Designing a nanobody against a DUF503 protein

The target was a DUF503 domain-containing protein from Bacillota, possibly just one domain of it. Its binding site centred on beta strands and their neighbouring loops.

Target sequence: MKHRLGLLSLELHFPLAHSLKDKRAIVKSLIAKIRGRFNVSVAEVGHQEVWQRARIVIAVVSGNALEVEKTFAAITNFVESALAEGTILDATEELF

Starting nanobody sequence: QVQLVESGGGLVQAGGSLRLSCAASGAISRFAAMTWFRQAPGKEREFVAAVYIRRGTTTYLPSVKGRFTISRDNAKNTVYLQMSSLKPEDTAVYYCGGLYLQGGSPPDADYYWGQGTQVTVSS

Folding the sequences together gives this model.
């Protein structure tokens, strides 16, 4: 089996955020929860100055593509359940 | 250019129900989300509900959760807000909004807005 690198890009929407500070706190908390639950690298990469949006990218390495896909499905489901006042607008996956 | 037109507003007694409609001039499947906002006299515009088109999930303002239901009919390019157990504090102009992903711009630049429909709830 060969190693695989996967990237999951999540576009997030926080319609109830009242300030940039509120949005940043939500994203920071979400990133911490992802890191604590999954063996992945995660960063905020877009919309940093926008009150109601963020883009995060998650990277995972595995020995096969199926495990990458399973990990991304689990992360997506976790994010949907963990966001009390937000949701995923779009999710894209890339496998290398 | 997409146009959004709200309808279904009116006067209703507390505890009553209304269904708002938002007709789009183009396919609503092109939006990332269809939303409802409201604005009461002297207050800022407030988020009410969203349906996220790709995922099919919904989000609600906590004070309306369980009373309001957002839904869509892609064939008619229409979004609905079913409101029940209405309270005087629900009185506002209700706006339909459509969110695109393509801009990457500030939230206001990514939204298409309708003209609004008045909802008045009397005690």
């Amino acid at each position: 089996m060969k190693h695989r690198l996967g990237l999951l890009s999540l576009e997030l929407h926080f319609p109830l955020a009242h300030s940039l500070k509120d949005k940043r706190a939500i994203v920071k908390s979400l990133i911490a929860k992802i890191r604590g639950r999954f063996n992945v690298s995660v960063a905020e990469v877009g919309h940093q100055e926008v009150w109601q949006r963020a883009r995060i990218v998650i990277a995972v390495v595995s020995g096969n593509a199926l495990e990458v896909e399973k990990t991304f499905a689990a992360i997506t489901n976790f994010v949907e359940s963990a966001l009390a006042e937000g949701t995923i607008l779009d999710a894209t996956e890339e496998l290398f | 250019q997409v146009q959004l037109v709200e309808s279904g507003g009116g006067l209703v007694q507390a505890g009553g129900s209304l269904r708002l409609s938002c007709a789009a001039s183009g396919a609503i499947s092109r939006f990332a989300a269809m939303t409802w906002f409201r604005q009461a006299p002297g207050k800022e515009r407030e988020f009410v509900a969203a349906v996220y088109i790709r995922r099919g999930t919904t989000t609600y303002l906590p004070s309306v959760k369980g009373r309001f239901t957002i839904s869509r009919d892609n064939a008619k390019n229409t979004v609905y807000l079913q409101m029940s157990s209405l309270k005087p504090e629900d009185t506002a102009v209700y706006y339909c909004g459509g969110l695109y992903l393509q801009g990457g711009s500030p939230p206001d630049a990514d939204y298409y807005w309708g003209q609004g429909t008045q909802v008045t709830v009397s005690s």

All structures and outcomes came from computation, by comparing predicted interfaces, and none was measured. Residues were numbered sequentially along each chain, without an antibody scheme. Each design was made from the best one so far, called the baseline.

In the starting complex, target Leu89 lay against all three binding loops, at Ala32 of CDR1, Tyr52 of CDR2, and Leu99 and Leu101 of CDR3. Binder Tyr52 and Tyr111 hydrogen-bonded to target His13, while framework Phe47 rested on target Pro15 and Leu16. Salt bridges joined binder Arg54 to target Asp90, and binder Asp110 to target Arg53.

The first design, P107Y/D110Y in CDR3, scored below the baseline. Binder Pro107 had made no lasting contact, whereas Asp110 had paired with target Arg53. Losing that charge pair may have mattered, but the variant could not be placed reliably on the target.

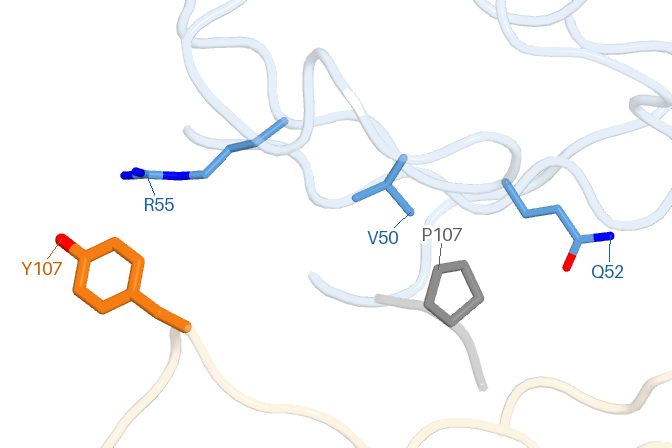
P107Y overlaid on the baseline pose, with the old side chain gray, the new one orange, and target Val50, Gln52 and Arg55 blue. Only one of the repeated predictions is pictured each time, with dashes for its possible hydrogen bonds; the discussion ignores those that don't recur across predictions.

A33S/T57L was predicted to weaken binding. Ala33 in CDR1 had only grazed target Leu89, as Thr57 in CDR2 had grazed target Thr87. The new binding position was uncertain, and such light contacts did not explain the loss.

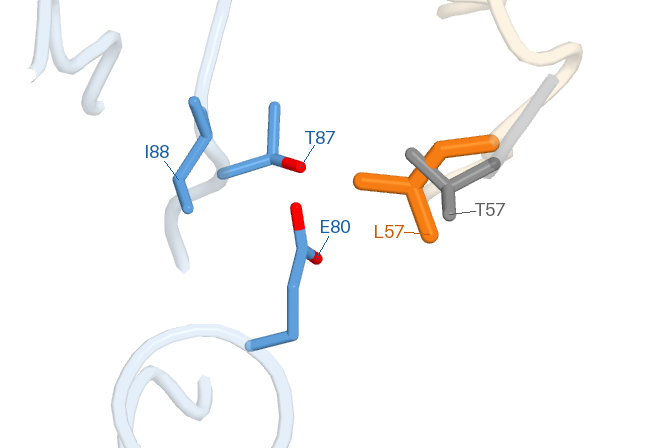
T57L overlaid on the baseline pose, near target Glu80, Thr87 and Ile88.

With Y52W/Y100P, the nanobody came out behind. Binder Tyr52 had hydrogen-bonded to target His13 and lain against Thr87 and Leu89, while Tyr100 in CDR3 had brushed target Arg53. No dependable pose emerged. Tryptophan may have been too bulky, or proline may have constrained the loop.

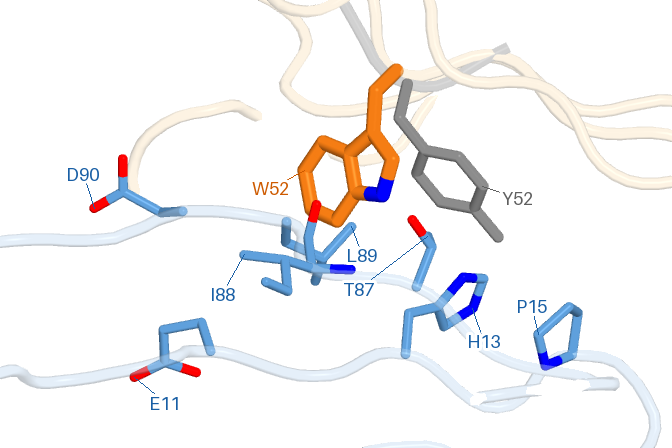
Y52W overlaid on the baseline pose, near target His13, Thr87 and Leu89.

Y52R/Y111P scored below the baseline. It removed both binder tyrosines that hydrogen-bonded to target His13, a plausible reason for the loss, although the new contacts could not be established.

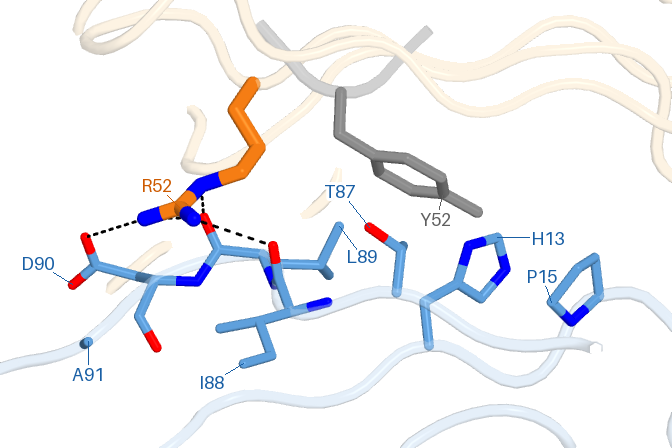
Y52R beside target His13, Thr87 and Leu89.

Weaker binding was predicted for G104R/D110R in CDR3. Binder Gly104 had no regular partner, but the second change put a positive charge where aspartate had paired with target Arg53. Repulsion was a possible cause, though the pose was too uncertain to show it.

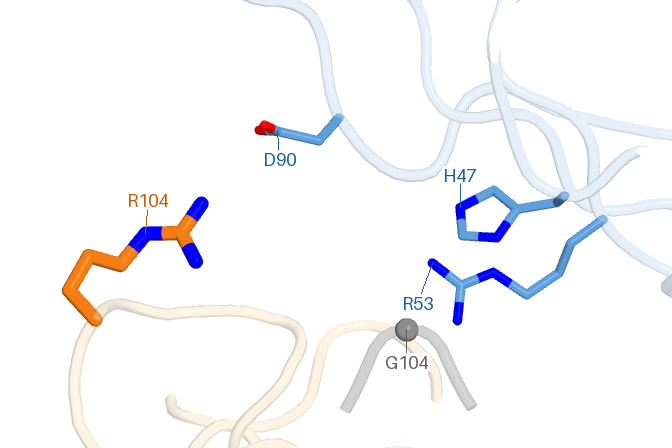
G104R overlaid on the baseline pose, near target His47, Arg53 and Asp90.

Y100W scored about level with the baseline and was not kept. Either ring only skimmed target Arg53, so the larger one apparently had little to offer. Nearby, binder Leu101 exchanged its contact with target Asp90 for one with Glu11.

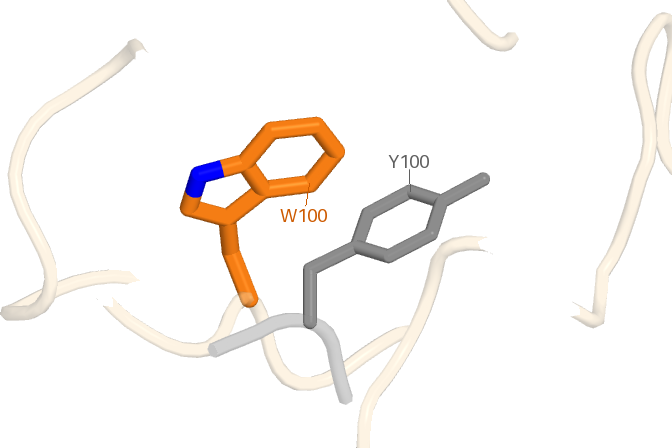
Y100W, with no target residue close enough to be drawn.

A33P came out behind in the prediction. Binder Ala33 had scarcely reached target Leu89, and the variant had no trustworthy pose. Proline restricts the backbone and lacks an amide hydrogen, so it may have disturbed the shape of CDR1.

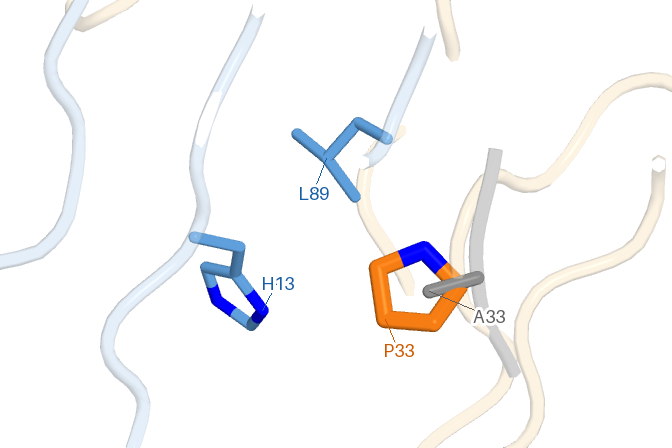
A33P overlaid on the baseline pose, near target His13 and Leu89.

R54Y in CDR2 was predicted to strengthen binding greatly and became the baseline. The salt bridge to target Asp90 gave way to a tyrosine lying against target Ile88, Leu89 and Ala91. These nonpolar residues probably suited an aromatic ring better than a flexible, charged arginine. Binder Arg55 also gained a hydrogen bond to Asn77 on a target helix, and binder Leu101 picked up contact with target Glu11.

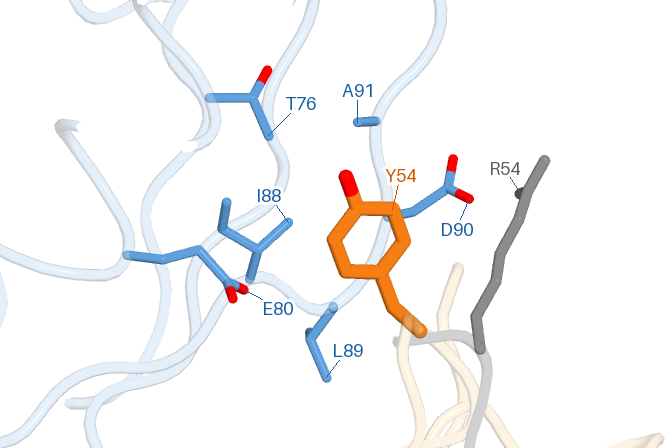
R54Y beside target Ile88, Leu89, Asp90 and Ala91.

F31L/D110F scored above this baseline, and both changes were carried forward. Position 31 in CDR1 had no persistent contact before or after. In CDR3, Phe110 traded the salt bridge for packing against target His47, Val50 and Arg53. An aromatic ring can cover valine and lie along histidine or arginine, which made D110F the likelier contributor, though it was not tested alone.

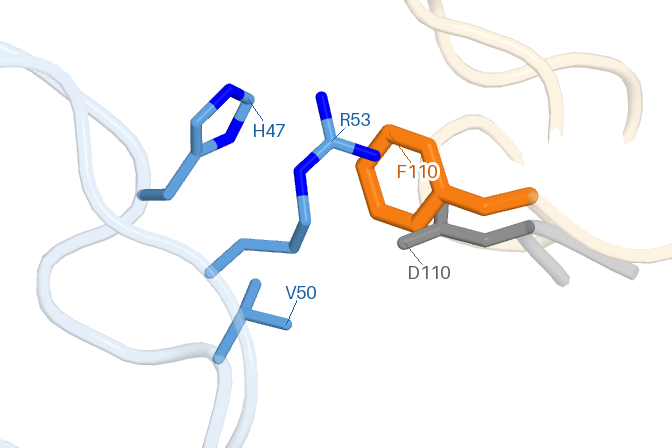
D110F beside target His47, Val50 and Arg53.

A32G/T57A/Y100V/L101I came out ahead and became the baseline. Binder Val100 and Ile101 kept their backbone hydrogen bonds to target Arg53, and Ile101 still met target Asp90 but no longer Glu11 or Leu89. Binder Gly32 and Ala57 only brushed the target, and Tyr54 lost its packing against target Leu89 and Asp90. These thinner contacts did not explain the gain. The beta-branched valine and isoleucine may have steadied an extended CDR3 backbone, but no single change could be credited.

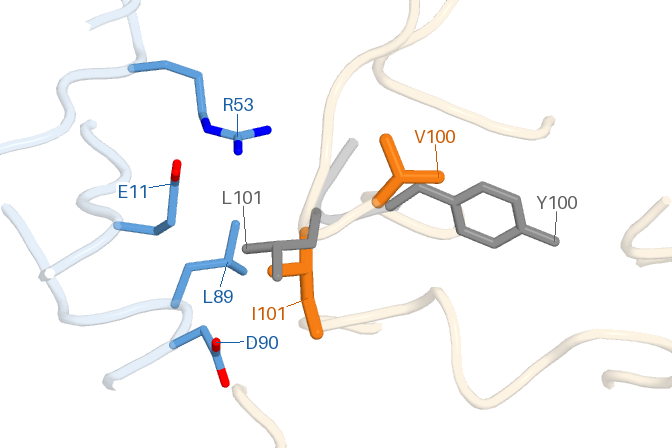
L101I and Y100V near target Glu11, Arg53, Leu89 and Asp90.

Y52F/Y54F scored far below the baseline. Both CDR2 rings remained and only their hydroxyls were removed, yet the nanobody no longer had a reliable pose. Loss of the hydrogen bond from Tyr52 to target His13 was a likely factor, although the hydroxyl of Tyr54, whose side chain had rested on target Thr76, Ile88 and Ala91, could also have mattered.

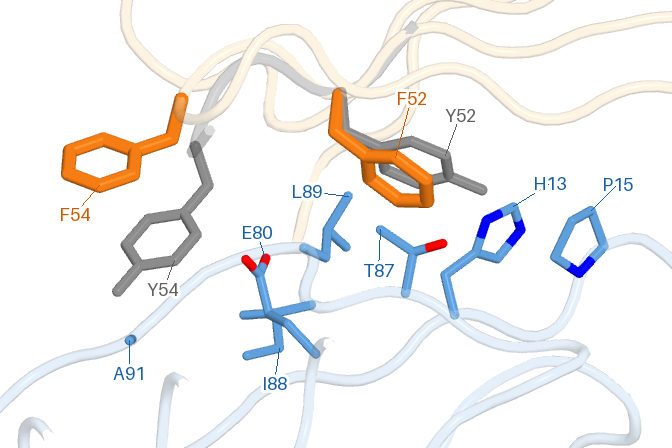
Y52F and Y54F overlaid on the baseline pose, near target His13, Ile88, Leu89 and Ala91.

G32M/A33I/Y52N/R55Q was predicted to weaken binding sharply. It enlarged two CDR1 residues beside target Leu89, removed the ring against target His13, and replaced binder Arg55, which had a hydrogen bond to target Asn77 and a salt bridge to Glu80. Without a credible pose, crowding and lost contacts could not be told apart.

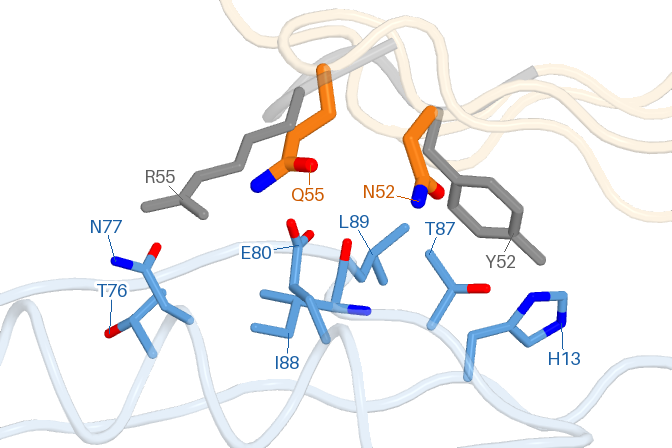
Y52N and R55Q overlaid on the baseline pose, near target His13, Asn77 and Glu80.

R55L alone fell far behind in the prediction. Leucine still touched target Glu80 but could neither pair with its charge nor hydrogen-bond to Asn77. The nanobody shifted, losing the backbone bonds from Val100 and Ile101 to target Arg53 and the contact of Phe110 with target His47. New contacts, from binder Pro106 to the target's own Arg55 and from binder Asp108 to target Arg53, did not compensate.

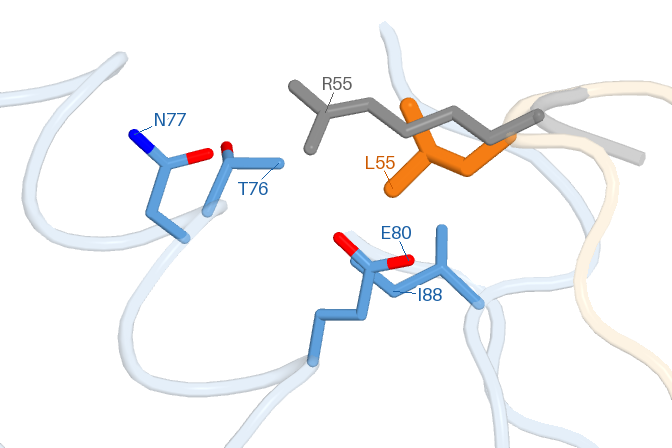
R55L beside target Thr76, Asn77, Glu80 and Ile88.

Much weaker binding was predicted for G32A/A57T/V100P/F110D. Binder Ala32 regained its packing against target Leu89, Thr57 hydrogen-bonded to target Thr87, and Pro100 kept the backbone bond to target Arg53. However, Asp110 hardly reached that arginine, so the aromatic packing vanished without the old salt bridge returning. Binder Pro62 and Ile101 also lost contact with target Leu16 and Asp90, respectively. F110D was a plausible cause, but it was not isolated.

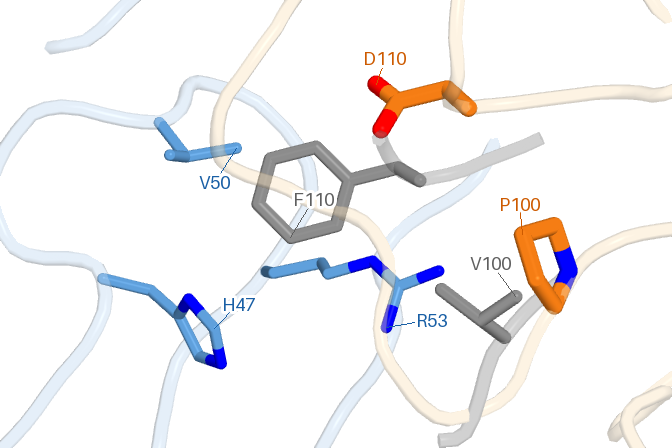
F110D and V100P near target His47, Val50 and Arg53.

R55T scored far below the baseline. Threonine lay against target Glu80 and Ile88 and hydrogen-bonded to Thr87, but the bond to Asn77 and the salt bridge were gone. The pose moved and shed the same CDR3 contacts as with leucine, despite gains such as a salt bridge from binder Arg30 to target Asp90. Since nonpolar and small polar replacements fared alike, arginine's reach and charge probably held the whole nanobody in position.

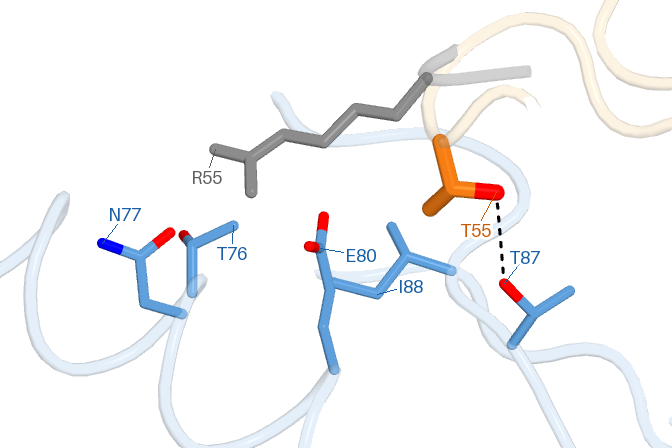
R55T beside target Asn77, Glu80, Thr87 and Ile88.

Y52E/A57W/I101V/F110Y came out far behind. It replaced the ring against target His13 with an acid, added bulk near target Thr87, and altered the CDR3 side chains that had met target Asp90 and Val50. The resulting pose was too doubtful to assign blame.

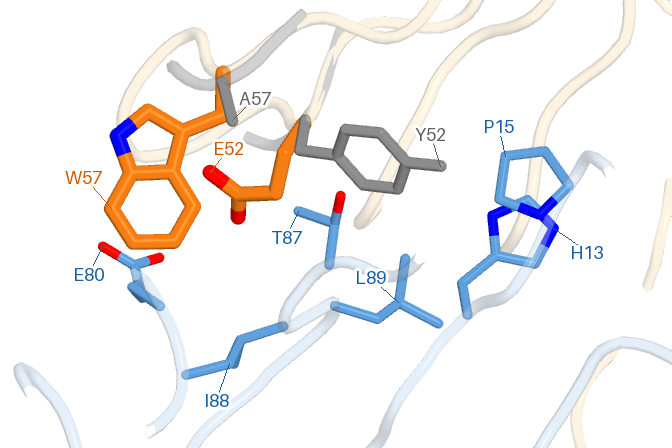
Y52E and A57W overlaid on the baseline pose, near target His13, Glu80 and Thr87.

G32W/A33T/A57E/F110H was predicted to weaken binding greatly. Larger CDR1 residues may have crowded target Leu89, glutamate may have been repelled by target Glu80, and histidine may have covered target Val50 less well than phenylalanine. No reliable pose was available to check these ideas.

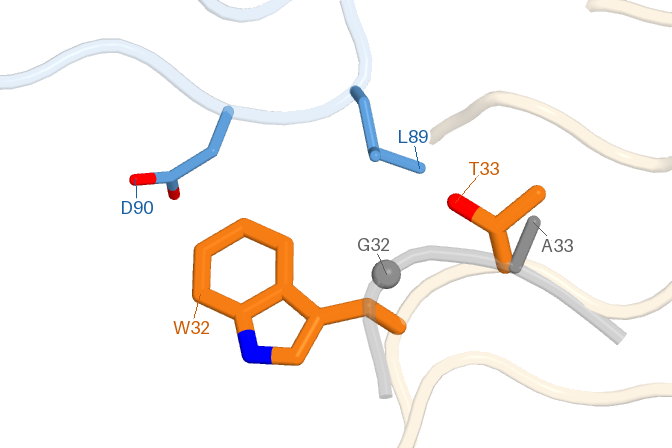
G32W and A33T overlaid on the baseline pose, near target Leu89 and Asp90.

The best design overall carried F31L/A32G/R54Y/T57A/Y100V/L101I/D110F. It scored far above the starting nanobody, and its interface was predicted with confidence.

Final sequence: QVQLVESGGGLVQAGGSLRLSCAASGAISRLGAMTWFRQAPGKEREFVAAVYIYRGATTYLPSVKGRFTISRDNAKNTVYLQMSSLKPEDTAVYYCGGLVIQGGSPPDAFYYWGQGTQVTVSS

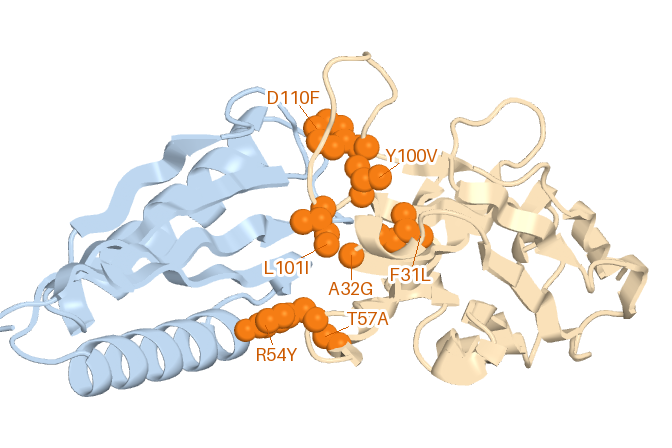
The whole final complex, with the target pale blue, the binder pale orange, and side chains that differ from the start as orange spheres.

The predictions favored a binder anchored through CDR2. The clearest evidence, from single changes, supported tyrosine at position 54 against target Thr76, Ile88 and Ala91, and arginine at 55 reaching target Asn77 and Glu80. Combined changes suggested keeping tyrosine at 52 for target His13 and phenylalanine at 110 for target His47, Val50 and Arg53. Around these, the best design retained Phe47 on target Pro15 and Leu16, Leu99 and Tyr111 at target His13, and backbone bonds from positions 100 and 101 to target Arg53.

The predictions disfavored shorter, uncharged residues at binder position 55 and proline at 33. Less certainly, they also went against replacing Tyr52 or adding bulk at 32, 33 and 57. At 54 and 110, they preferred designs with well-placed aromatic rings to those with the original salt bridges.